Substitutions in a minibinder against a DUF1330 domain-containing protein

The target was a DUF1330 domain-containing protein from Halomonadaceae.

Target sequence: MSHVYVVGQVTVNDPERWLDYVERIPETLASWGGEVIMRGQRASTLAGQPGHPNIVMLRFPDMHAVEQWYDSPEYQALIPLRDAAAQVDLAAYEG

Starting binder sequence: SLKEKLKKIIEEIMEEFKEIGLGLYTAEFQIIFDFIDKNIAKQIRLSKRHMKFVLKYIKSKGNEELYEKLKKIVEKYDKELDELLEEVEQ

Predicted complex (target, then binder):
Amino acid sequence: MSHVYVVGQVTVNDPERWLDYVERIPETLASWGGEVIMRGQRASTLAGQPGHPNIVMLRFPDMHAVEQWYDSPEYQALIPLRDAAAQVDLAAYEG
Amino acid sequence: SLKEKLKKIIEEIMEEFKEIGLGLYTAEFQIIFDFIDKNIAKQIRLSKRHMKFVLKYIKSKGNEELYEKLKKIVEKYDKELDELLEEVEQ
């Protein structure tokens, strides 16, 4: 049984707007089976040049759920806030 | 210094959250503290806000035991942060 993981790599430019964004995310995930499973800060660079100090990982049951979540009116409405708050690289990975 | 006092409080909050299984919710405390604006009063206010958000969220999930543990932590550090804020704003 496989899941799809959405990994965000984040540099926060406006912590107040970032909190505004983060606080609204749980309500966008529930309808699609999404769950925040990890958040963290880069503790060390072991190889390469990671571009962002922060990471978030979401887990969804499949790629259809990811697409439904990302394209949902509720999440789409938050994108201007996300982009005002941070630089985010966001990608989905099949596990 | 006031920044060092804030750092210590933030580290204690994060450790207390981790001890009750809420490590997932600690990243924002570090992000607030690391913000280069060096506005200590704002960092304090945002940290208090984040604690309050997590407490409210955990309450909504219905885990009464976890909620009561977190409430005690939040009440302790909300008071400590208020005391530090008074120092900052004098």

All structures here were computed rather than measured, so every effect on binding should be read as a prediction.

Round 1 tested L46Y in the binder's third helix, and the variant underperformed the starting design in silico. L46 had rested against target P15, E16 and L19, all on one helix. Tyrosine kept E16 and L19 and added a hydrogen bond to E16, but gave up P15. Binder I36 picked up P15, while binder I31 lost target N54 and binder F35 lost target N13. The larger ring may have fitted poorly enough to shift the neighboring helix, at a cost the hydrogen bond did not repay. The starting design remained the parent.

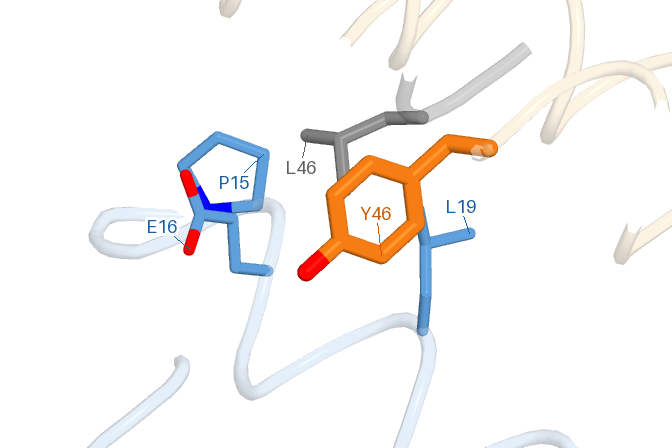
L46Y with target P15, E16 and L19, showing the old side chain in gray, the new one in orange and the target residues in blue. Only one of the repeated predictions is pictured each time, with dashes for its possible hydrogen bonds; the text goes by what most predictions agree on, which may be fewer bonds.

Round 2 tried L46K at the same position. This was expected to be a much weaker binder. The complex could not be modelled reliably, so there were no new contacts to compare with those of leucine. A plausible inference is that a charged side chain was a poor replacement beside the nonpolar target residues P15 and L19, even with the acidic E16 nearby. Leucine stayed.

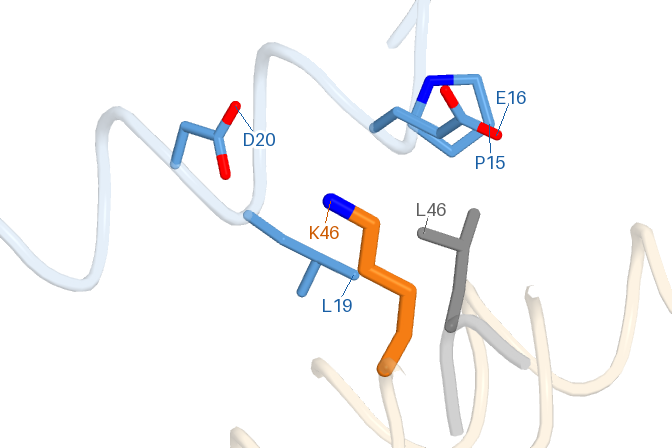
L46K shown with target P15, E16, L19 and D20.

In round 3, F35Y in the binder's second helix left the modelled interaction about as strong as before. Phenylalanine had lain against target N13 and P15. Tyrosine lay against V12 and P15, and binder I36 also reached P15. Both rings covered much the same patch, and the added hydroxyl found no hydrogen-bonding partner on the target. The substitution was not kept.

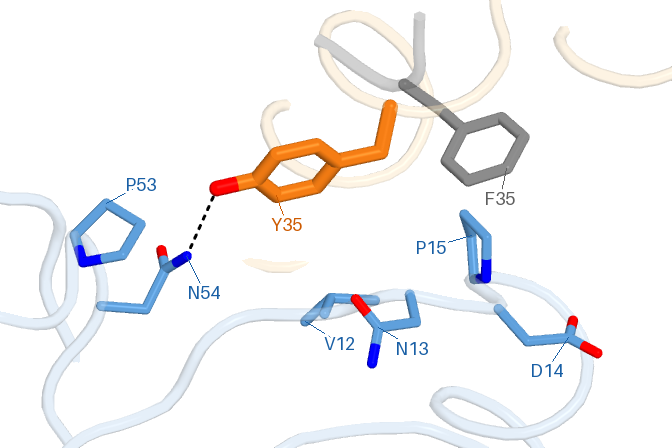
F35Y beside target V12, N13, D14, P15, P53 and N54.

Round 4 introduced L24M, also in the second helix, and the modelled interaction got stronger. L24 had contacted V36, M38 and R39 on a strand of the target. Methionine kept M38 and R39 but not V36, while elsewhere binder I31 gained target P15 and binder H50 gained target L19. The contacts at position 24 alone did not explain the improvement. Possibly the unbranched, flexible side chain let the binder settle more closely against the target's helix. The L24M variant became the parent.

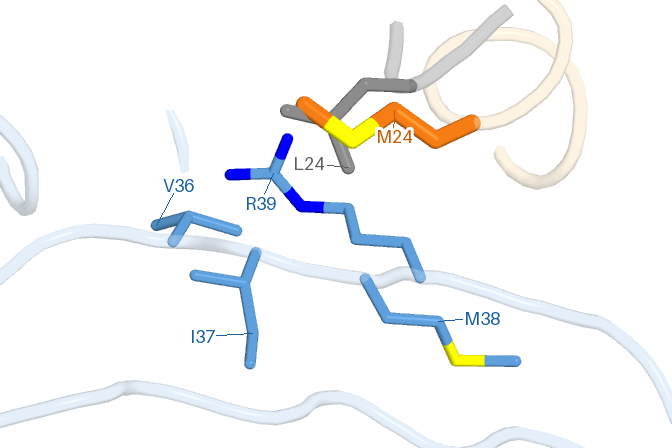
L24M with target V36, I37, M38 and R39.

With F53Y in round 5, the variant performed on a par with the parent in silico. In the binder's third helix, either ring leaned on target E23, and no other contact changed. The hydroxyl made no hydrogen bond to that glutamate, which suggested that the ring itself did the useful work. F53 was retained.

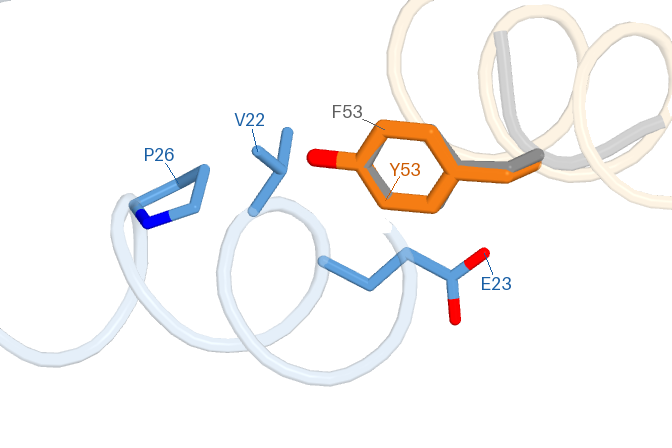
F53Y next to target V22, E23 and P26.

The substitution in round 6 was I32F, and it was expected to help. From the binder's second helix, isoleucine had only grazed target P15 and L19, whereas phenylalanine made firm contact with both. Binder L46 also gained contact with P15. Against this, binder E28 lost a hydrogen bond to target W18, and binder K42 no longer lay against target E16. Aromatic rings sit well on proline and leucine, and the larger side chain probably filled nonpolar space that isoleucine had left open. I32F was carried forward alongside L24M.

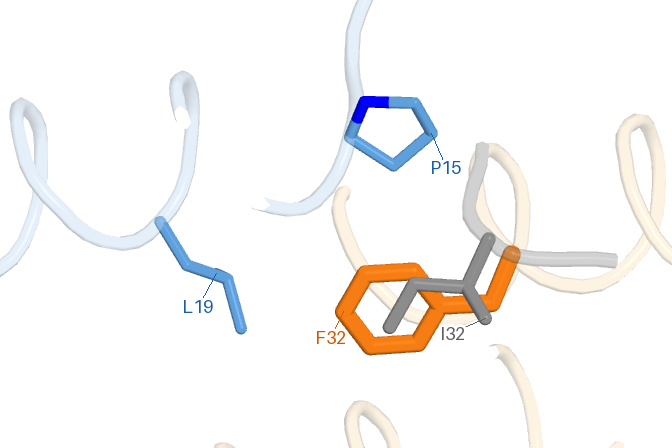
I32F with target P15 and L19.

Round 7 made N63D in a loop of the binder, with no appreciable change in predicted binding. Neither asparagine nor aspartate had any lasting contact with the target. Elsewhere, binder E28 regained its hydrogen bond to target W18 and binder K42 again lay against target E16, while binder I31 lost target P15. That these contacts shifted after a remote substitution suggested they were marginal. The parent was unchanged.

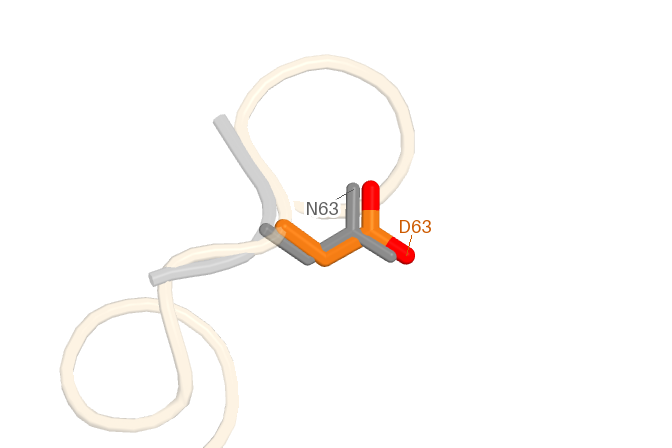
N63D, with no target residue close enough to be drawn.

Round 8 combined Q30E/K42F, and the pair was expected to hurt. Q30, in the binder's second helix, had rested on target Q41, which glutamate only brushed. K42, in the third helix, had formed a salt bridge with target E16. Phenylalanine lay against E16 but could not pair with its charge. Binder I31 also lost target P15. Either the looser contact at Q41 or the missing salt bridge could have been responsible, and since neither substitution was tested alone, the cost could not be divided between them. Both were dropped.

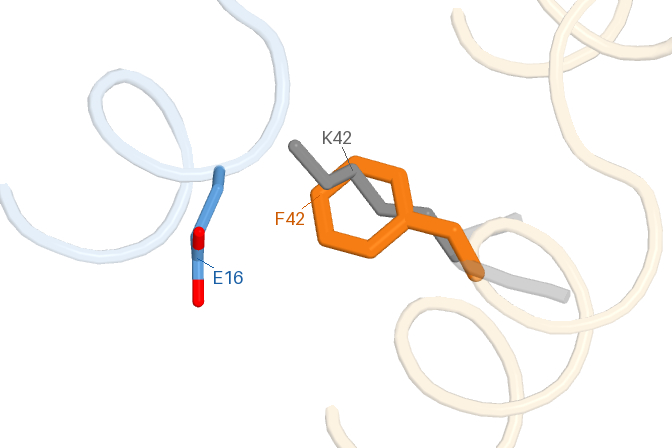
K42F beside target E16.

R49V followed in round 9, and the modelled interaction got much weaker. From the binder's third helix, R49 had touched target L19 and formed salt bridges with target D20 and E23. Valine kept the L19 contact, but it is short and uncharged, and the salt bridges disappeared. Binder E28 lost target L19 and binder I31 lost target P15, although binder K42 gained contact with target E16. The size of the drop suggested that this acidic face of the target's helix needed a long, positively charged partner. Arginine stayed.

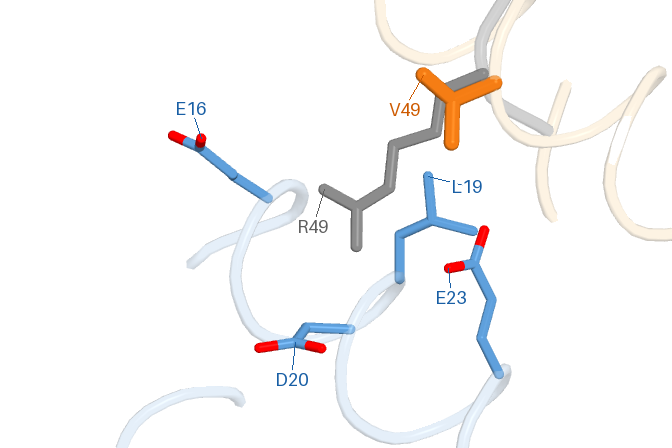
R49V with target E16, L19, D20 and E23.

Round 10 tested E28N in the binder's second helix, which was expected to neither help nor hurt. Glutamate had contacted target L19 and formed a salt bridge with target R39. Asparagine kept L19, gave up the salt bridge and made a hydrogen bond to target W18. Binder A27 gained contact with R39, and binder H50 lost L19. The trade appeared to be roughly even, so the salt bridge to R39 seemed replaceable. The parent kept E28.

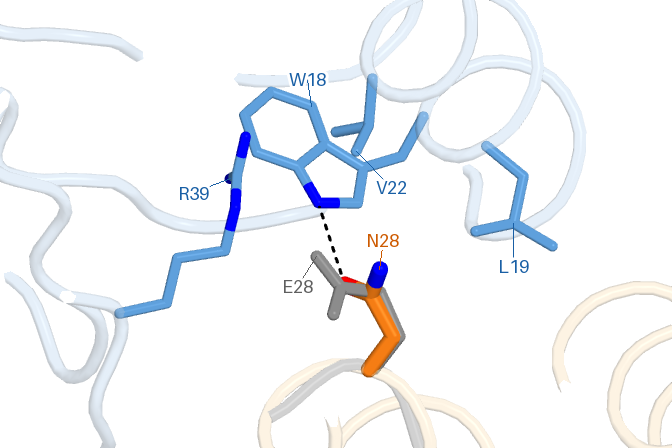
E28N among target W18, L19, V22 and R39.

In round 11, L46K/F53Y underperformed the parent by a wide margin in silico. L46 had covered target P15, E16 and L19, and F53 had leaned on target E23, but the variant gave no dependable binding geometry in which to trace new contacts. On earlier parents, F53Y alone had made little difference and L46K alone had been very damaging, which made lysine the likelier cause. Neither substitution was kept.

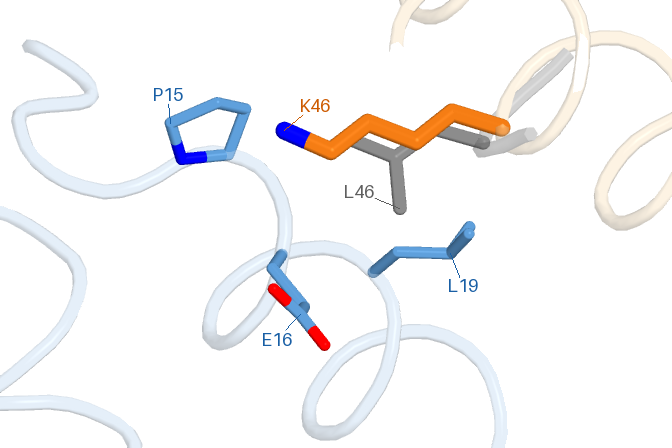
L46K with target P15, E16 and L19.

Round 12 paired F32K with R49P, giving a variant expected to be a far weaker binder. Its placement on the target was too uncertain for contacts to be read. F32K put a charge where a ring had covered target P15 and L19. R49P removed the side chain that had paired with target D20 and E23, and placed a proline within a helix, where it tends to disrupt backbone hydrogen bonding. Losing arginine had already been costly in round 9, but the share due to each substitution here was unknown. The parent stood.

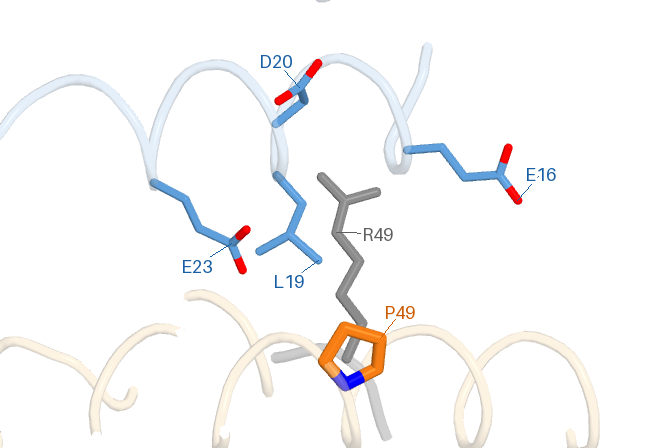
R49P shown with target E16, L19, D20 and E23.

For M14K, in the binder's first helix, round 13 found the modelled interaction essentially unchanged. Neither methionine nor lysine engaged the target consistently. Binder A27 gained target Q41, and the shifts seen in round 7 recurred: binder E28 hydrogen-bonded to target W18, binder K42 lay against target E16, and binder I31 lost target P15. This again looked like minor rearrangement with little bearing on the outcome. M14K was not adopted.

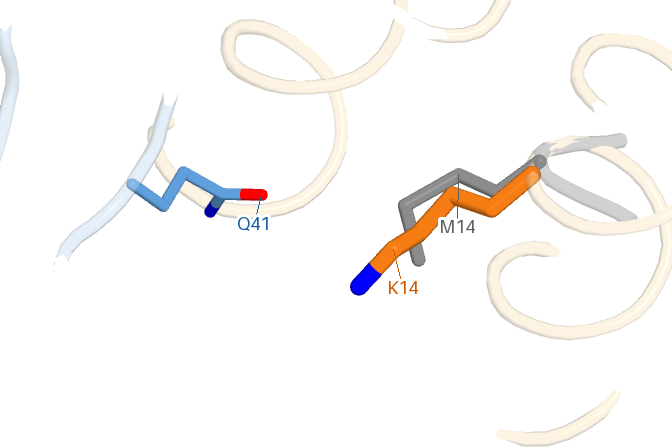
M14K shown with target Q41.

Round 14 tested E28N/H50Y, which outperformed the parent in silico. N28 made a hydrogen bond to target W18 in place of the glutamate's salt bridge with R39 and contact with L19. In the binder's third helix, Y50 lay against target L19, as histidine had. Along the target's strands, binder M24 gained V36 and I37 and binder A27 gained G40, while binder I31 lost target P15. E28N alone had been neutral on this same parent, so the gain appeared to require H50Y, though whether tyrosine would have sufficed alone was not tested. Its larger ring may have covered L19 better and helped seat the second helix on the strands. Both substitutions entered the parent.

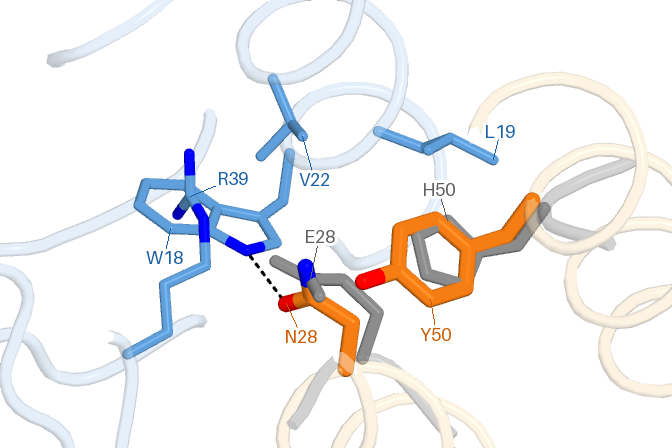
E28N/H50Y with target W18, L19, V22 and R39.

Round 15 brought L46K/K61S, both in the third helix, and this was expected to be a weaker binder than the parent. This time lysine could be modelled in place, touching target P15, E16 and L19 as leucine had and adding a salt bridge to E16. However, binder K42 lost its own salt bridge to E16, and binder F32 lost target P15. K61 had only skimmed target E35, and serine made no lasting contact. Lysine at 46 seemed merely to take over E16 from K42 while disturbing the nonpolar packing. That fitted its earlier results, although a contribution from K61S could not be excluded. The pair was discarded.

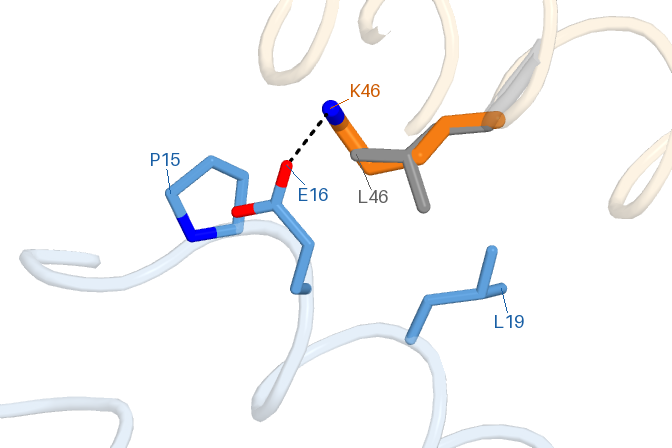
L46K alongside target P15, E16 and L19.

With A27S/Y50F in round 16, the modelled interaction got weaker. Serine sat against target G40 as alanine had, and phenylalanine sat against target L19 as tyrosine had. The only contact lost was between binder M24 and target V36, so the contacts explained little. A polar hydroxyl may have been unwelcome in the close approach to G40, or the tyrosine hydroxyl may have mattered in a way the contacts did not show. The two effects were not separated, and the parent kept A27 and Y50.

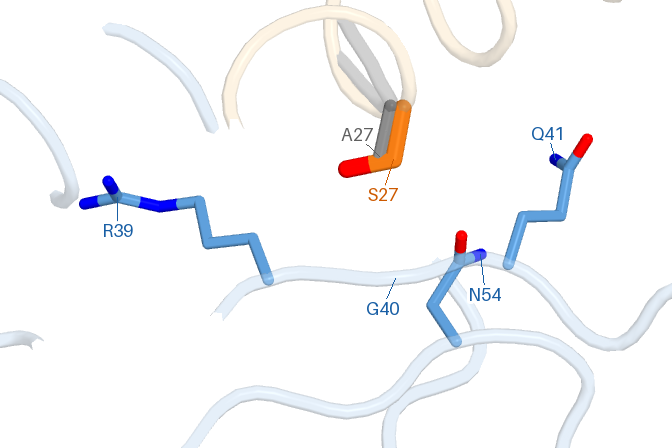
A27S beside target R39, G40, Q41 and N54.

The best design overall was the parent from round 14, carrying L24M/E28N/I32F/H50Y. It was expected to be a much stronger binder than the starting design, and its interface was modelled with confidence.

Final binder sequence: SLKEKLKKIIEEIMEEFKEIGLGMYTANFQIFFDFIDKNIAKQIRLSKRYMKFVLKYIKSKGNEELYEKLKKIVEKYDKELDELLEEVEQ

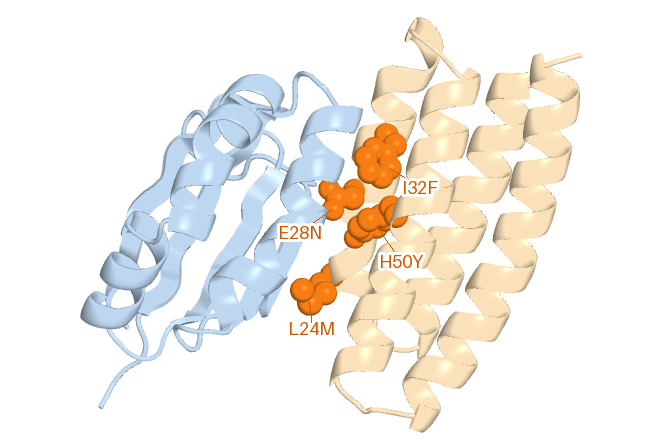
The whole final complex, with the target in pale blue, the binder in pale orange and the side chains that differ from the start as orange spheres.

Taken together, the predictions favored a binder that covers target P15 and L19 with well-fitted nonpolar and aromatic side chains and meets the neighboring acidic residues with positive charge. On the binder, that meant phenylalanine at 32, leucine at 46 and arginine at 49, the last pairing with target D20 and E23. Lysine at 42 paired with target E16, though its value was not isolated. Tyrosine at 50, against L19, was favored in combination with asparagine at 28, which hydrogen-bonded to target W18.

Against the target's strands, the predictions favored methionine at binder position 24, lying over V36, I37 and M38. The best design also kept binder A27 against target G40, Q30 against Q41, and I31 against V12 and N54. Phenylalanine and tyrosine served about equally at binder positions 35 and 53, and binder Y57, which rested on target P26, was never varied. The predictions argued against lysine or tyrosine at 46, even when they made a new polar bond, and against removing the arginine at 49. The combinations Q30E/K42F, F32K/R49P and A27S/Y50F were also disfavored, and the substitutions away from the interface, at 14 and 63, offered no predicted gain.